Q: What is the target?

A: A helix-turn-helix transcriptional regulator from Atopobiaceae, possibly just one domain of it.

Q: Here is the target sequence: MDIGRAIREIATSKNITQADISRTTGLPDAHINQLWKSKIYDPRASILFKVSSALQVTPSDIFNLALEYEHPKDKAD

And here is the starting 77-residue minibinder: SKSKKELRAELIKKLQKLVKEKPLKEAVKEAREAIKEVPGISKRQARSIVKVVAMFSGDKEATPEMLREMVESILNQ

Modelled complex:
């Protein structure tokens, strides 16, 4: 599940930078960069909650977006 | 006979215990079994809940309330 892609796409849509996320969460720049490059596929829940706060979305918003990459919503048929 | 709301609350309590007390593989296996006992959970919801269990397993900074928030979000879709 690509949580990093979901984080990157939400951040980009809101013009939130890696530096902004690092500053708000207190997570190291290198950690944020690894998330951004999808080098951490399944981060721990506590990391998801911290990043979601920095992006001003719910943790579920990030989680559900990452799920859509794997399992797009079904069409009615 | 228990209501749907009571069965869902019991499921969430079970999942909170599993992520705290069991290693990842055991927590995921037991979560799948527990989900089967709750009517009205779709295949999509079940897969999502199992991924949440995996994300929370072994995270010492995560709280029971964080797990409940994510599972309730899935169940209310």

Where do they meet?

A: Binder helices 3 and 4 and their connecting loop cover a hydrophobic patch formed by the target's Leu48, Phe49, Pro59 and Phe63, bordered by its Arg44, Ala45 and Ser46. Every structure and binding outcome here comes from computation rather than experiment.

Q: Each round mutates the incumbent, the best binder so far. What about aspartate 59 to glutamate with glutamate 61 to phenylalanine?

A: The pair is predicted to destabilize the complex greatly. In the loop, Glu59 gains a salt bridge to target Arg44 but loses the hydrogen bond to target Ala45. Phe61 cannot keep glutamate's bonds to target Ser46 and Lys50. Either loss could matter.

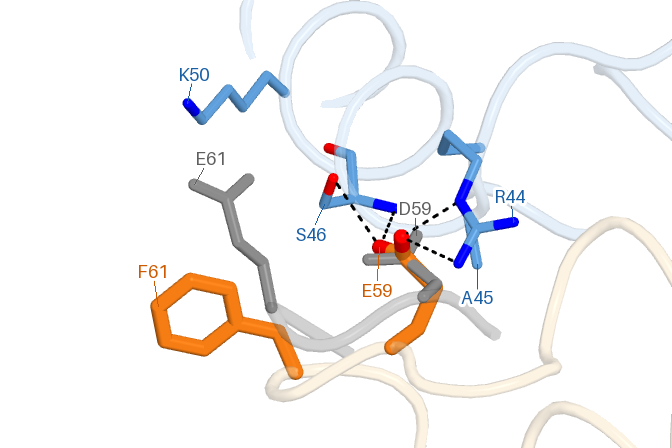
Aspartate 59 to glutamate and glutamate 61 to phenylalanine near target Arg44, Ser46 and Lys50, with old side chains gray, new ones orange and target residues blue. Throughout, dashed lines are the polar contacts of just the one model drawn; the text follows the consensus of the predictions, so the two can differ.

Q: Serine 48 to glycine and valine 52 to leucine, in helix 3?

A: The predicted effect is positive, making this the incumbent. Position 48 still only grazes the target, while Leu52, like valine, rests against target Phe63. Its longer side chain may fit better, though neither mutation is tested alone.

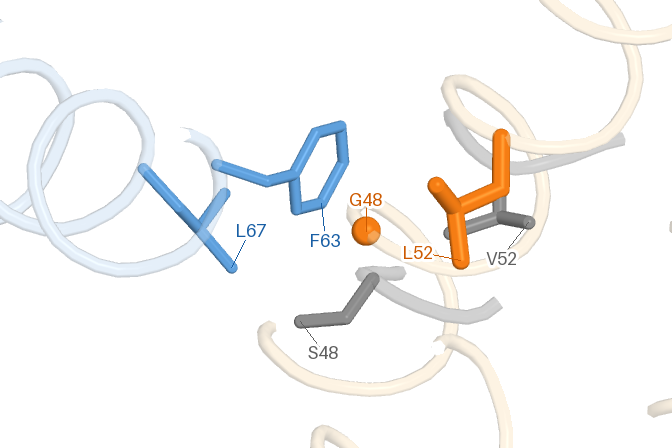
Serine 48 to glycine and valine 52 to leucine beside target Phe63 and Leu67.

Q: Leucine 52 to methionine, with methionine 66 to isoleucine in helix 4?

A: The calculation disfavors them. Both positions keep their partners, target Phe63 and Phe49 respectively, but binder Met70 loses Phe49. Side-chain shape may matter as well as hydrophobicity.

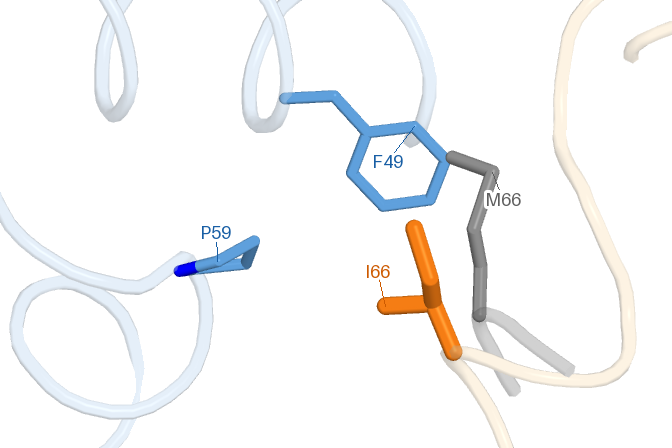
Methionine 66 to isoleucine beside target Phe49 and Pro59.

Q: Arginine 44 to glutamine in helix 3, aspartate 59 to proline, and glutamate 69 to isoleucine in helix 4?

A: Together they are predicted to be harmless but no help, so the incumbent stays. Gln44 trades a salt bridge with target Glu68 for a hydrogen bond to target Leu67's backbone, and position 69 remains peripheral. Pro59 gives up aspartate's contacts, but binder Glu61 now bonds to target Ser46's backbone, perhaps compensating.

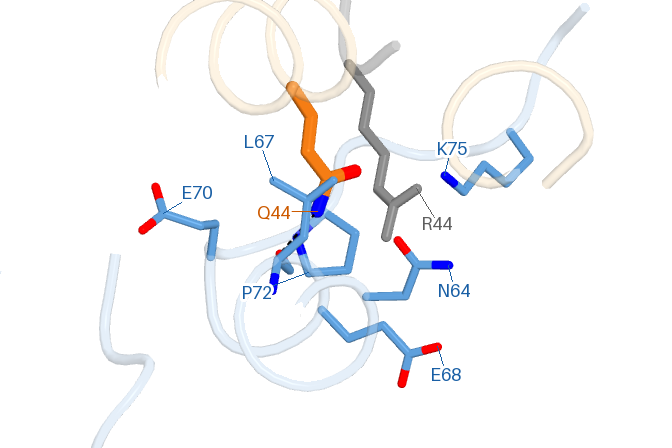
Arginine 44 to glutamine near target Leu67 and Glu68.

Q: Lysine 51 to glutamate in helix 3, leucine 52 to tryptophan, and glutamate 61 to threonine?

A: These are computed to be highly unfavorable. Lys51 and Leu52 had lain against target Phe63, and Glu61 had bonded to target Ser46 and Lys50. No reliable bound arrangement emerges, so charge reversal and crowding are only possible explanations.

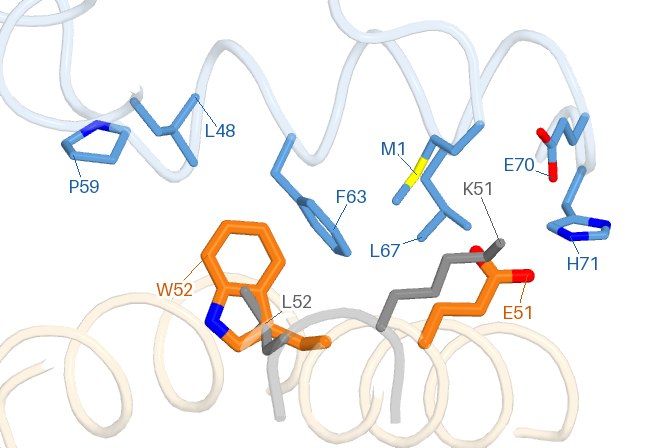
Lysine 51 to glutamate and leucine 52 to tryptophan near target Met1, Phe63 and Glu70.

Q: Methionine 66 to phenylalanine alone?

A: The predicted effect is neutral, and it is not kept. The ring exchanges methionine's contact with target Phe49 for target Ala45 and Pro59, apparently an even trade.

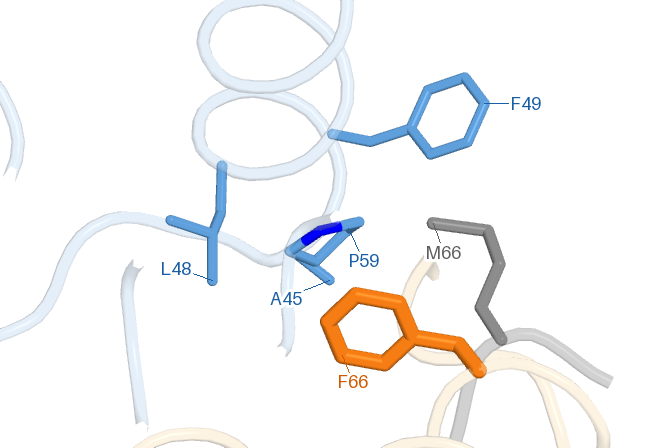
Methionine 66 to phenylalanine among target Ala45, Phe49 and Pro59.

Q: Glutamate 69 to leucine?

A: It is predicted to be harmless, without displacing the incumbent. Both side chains merely brush target Ser60, leaving the added hydrophobic surface little to cover.

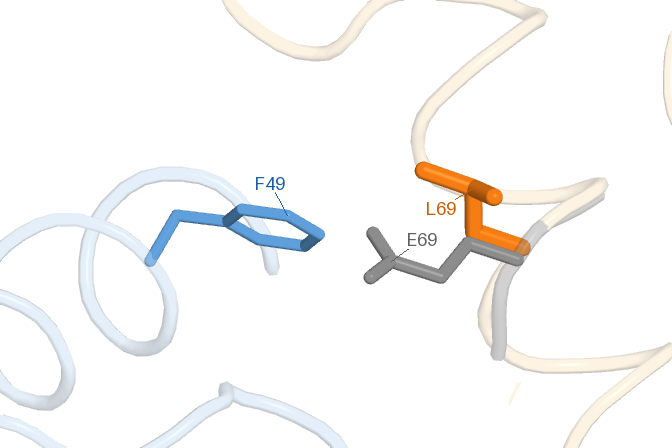
Glutamate 69 to leucine near target Phe49.

Q: Methionine 55 to glutamine in helix 3, with methionine 66 to isoleucine?

A: The calculation strongly disfavors this pair. Gln55 hydrogen-bonds to target Pro43's backbone but loses methionine's contact with target Leu48 and its backbone bond to target Ala45. A polar amide probably suits this greasy spot poorly, although Ile66, still against target Phe49, may share the blame.

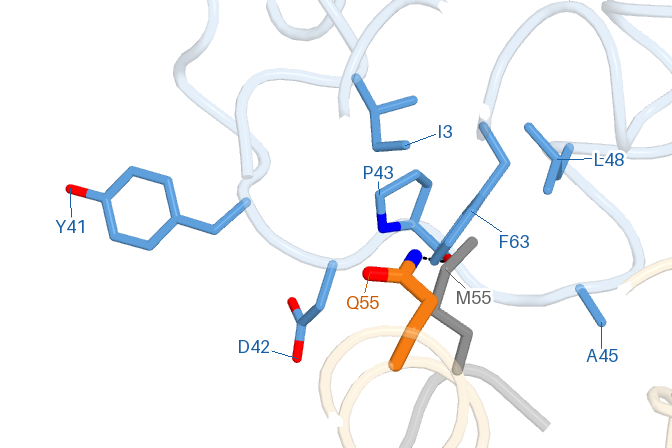
Methionine 55 to glutamine among target Pro43, Ala45, Leu48 and Phe63.

Q: Aspartate 59 to asparagine and lysine 60 to glutamate in the loop, plus isoleucine 74 to methionine in helix 4?

A: The predicted effect is strongly negative. Asn59 loses the salt bridge to target Arg44 and the hydrogen bonds to target Ala45 and Ser46, a plausible cause. Position 60 hardly reaches the target either way, while Met74 adds target Leu67 to its Phe63 contact.

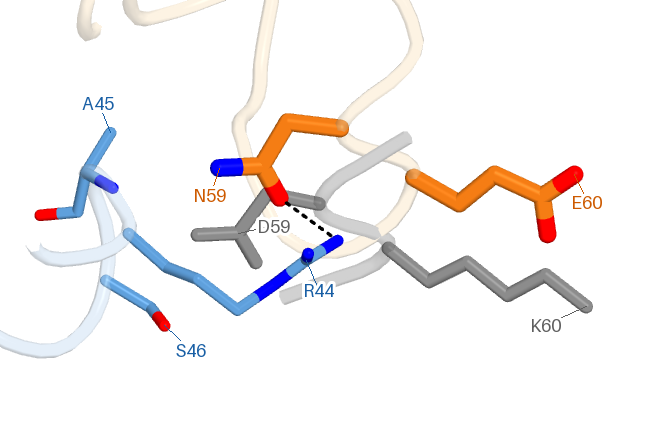
Aspartate 59 to asparagine and lysine 60 to glutamate near target Arg44, Ala45 and Ser46.

Q: Glutamate 61 to alanine with glutamate 69 to leucine?

A: The calculation shows no real preference, and the incumbent stands. Leu69 stays marginal, and Ala61 drops the bonds to target Ser46 and Lys50, suggesting that they contribute little.

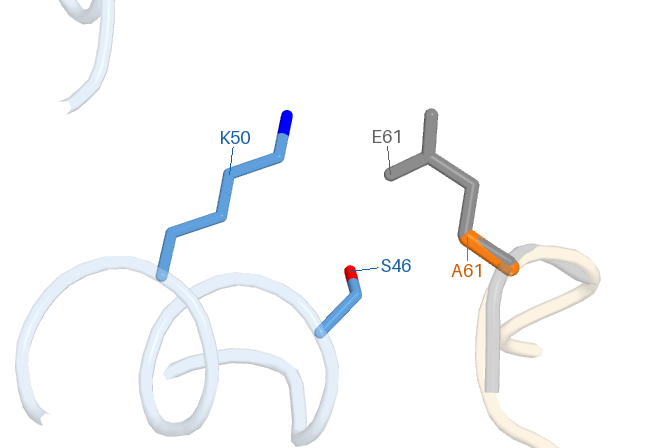
Glutamate 61 to alanine near target Ser46 and Lys50.

Q: Lysine 51 to histidine?

A: This mutation is predicted to stabilize the complex and joins the incumbent. Histidine keeps lysine's contacts with target Met1 and Phe63, then adds packing against target Tyr41 and a hydrogen bond to its backbone. A compact ring that does both plausibly explains the gain.

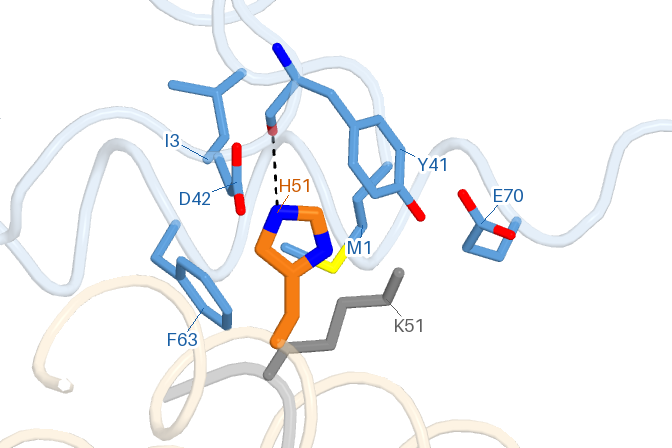
Lysine 51 to histidine among target Met1, Tyr41 and Phe63.

Q: Alanine 54 to threonine in helix 3, with arginine 68 to lysine and isoleucine 74 to valine in helix 4?

A: The trio is computed to be favorable, and all are carried forward. Thr54 sits against target Asp42, which alanine scarcely reached. Position 68 has no lasting target contact before or after, and Val74 keeps target Phe63 but releases Leu67. Threonine may be responsible, but it is not isolated.

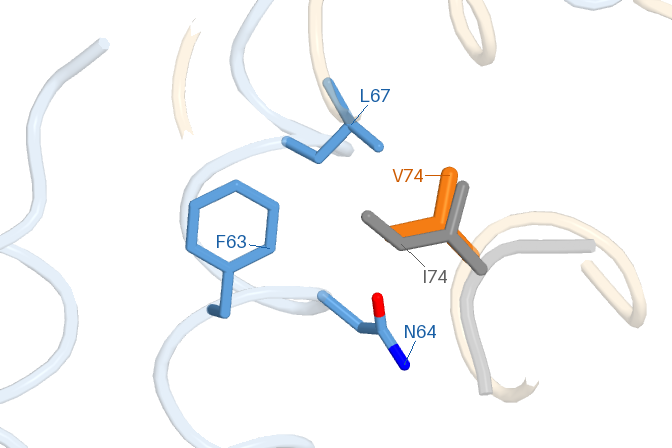
Isoleucine 74 to valine near target Phe63 and Leu67.

Q: Arginine 44 to methionine, methionine 55 to tyrosine, and helix 4's methionine 70 to phenylalanine?

A: They are predicted to be very harmful. Met44 removes a positive charge near target Lys75, and both rings keep the methionines' partners while adding more. Yet binder His51 loses its bond to target Tyr41. The extra bulk may disturb the fit, but the contacts do not settle it.

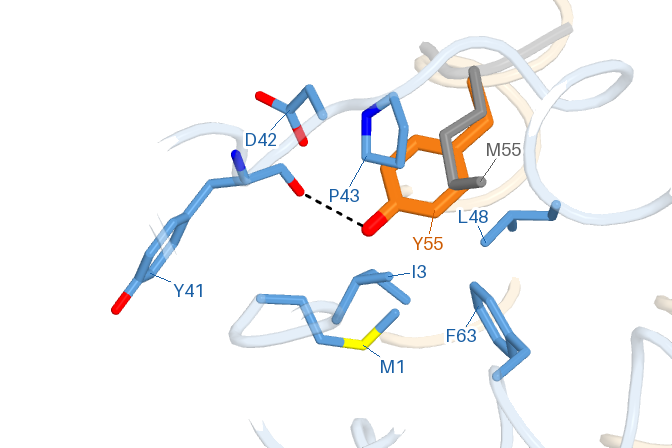
Methionine 55 to tyrosine among target Met1, Tyr41, Leu48 and Phe63.

Q: Glycine 48 to leucine and methionine 70 to leucine?

A: A large destabilization is predicted. Binder Leu48 reaches target Leu67, but Leu70 loses target Leu48 and Phe49, and binder His51 and Met55 come off target Phe63. Shorter reach at 70 or new bulk at 48 could be responsible.

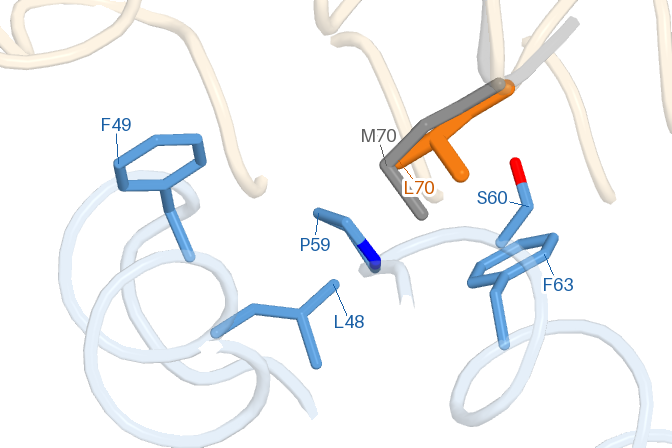
Methionine 70 to leucine near target Leu48, Phe49 and Phe63.

Q: Threonine 54 to histidine and glutamate 61 to glutamine?

A: The predicted effect is negligible, so neither is adopted. His54 preserves the contact with target Asp42. Gln61 touches target Ser46 and gives up the salt bridge to target Lys50, which again looks dispensable.

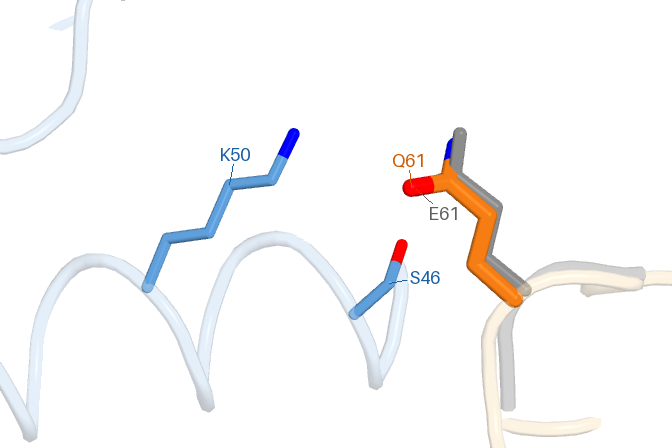
Glutamate 61 to glutamine near target Ser46 and Lys50.

Q: Aspartate 59 to glutamine?

A: It is computed to be unfavorable. Glutamine retains a hydrogen bond to target Ser46 but loses those to the backbone of target Ala45 and Ser46. Aspartate's short, charged side chain probably caps the start of that target helix better.

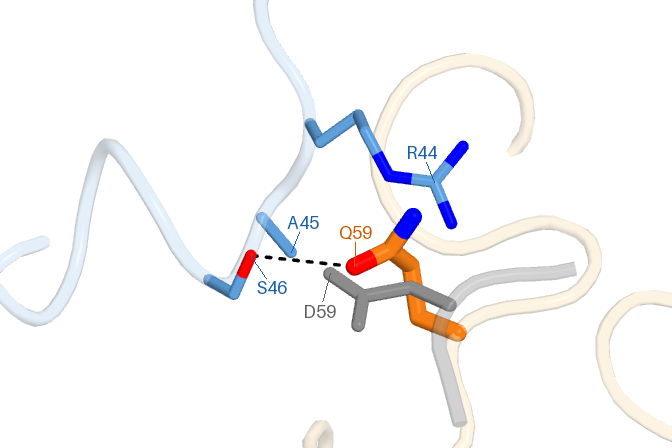
Aspartate 59 to glutamine beside target Arg44, Ala45 and Ser46.

Q: Which design is best overall?

A: The incumbent carrying Gly48, His51, Leu52, Thr54, Lys68 and Val74, which the calculation favors greatly over the start, with a confidently predicted interface.

Its sequence is: SKSKKELRAELIKKLQKLVKEKPLKEAVKEAREAIKEVPGISKRQARGIVHLVTMFSGDKEATPEMLKEMVESVLNQ

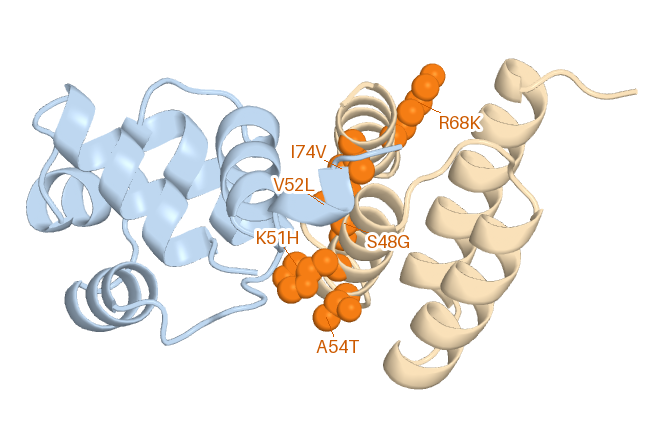
The whole final complex, with the target pale blue, the binder pale orange and side chains that differ from the start as orange spheres.

Q: What does this target want from a binder?

A: The predictions favor flexible hydrophobic side chains at the center: binder Met55 and Met70 over target Leu48 and Phe63, with Leu52 and Val74 also against Phe63. At the rim, they favor binder His51 bonding to target Tyr41, Asp59 capping the helix at target Ala45 and Ser46, and possibly threonine or histidine at 54 against target Asp42.

Binder position 69 looks tolerant, 61 accepts alanine or glutamine, and 66 accepts methionine or phenylalanine. The predictions argue against glutamine at 59, although proline passes in one combination. With less certainty, since these mutations come in groups, they discourage glutamate or asparagine at 59, isoleucine at 66, bulk at 48, and replacing Leu52, Met55 or Met70.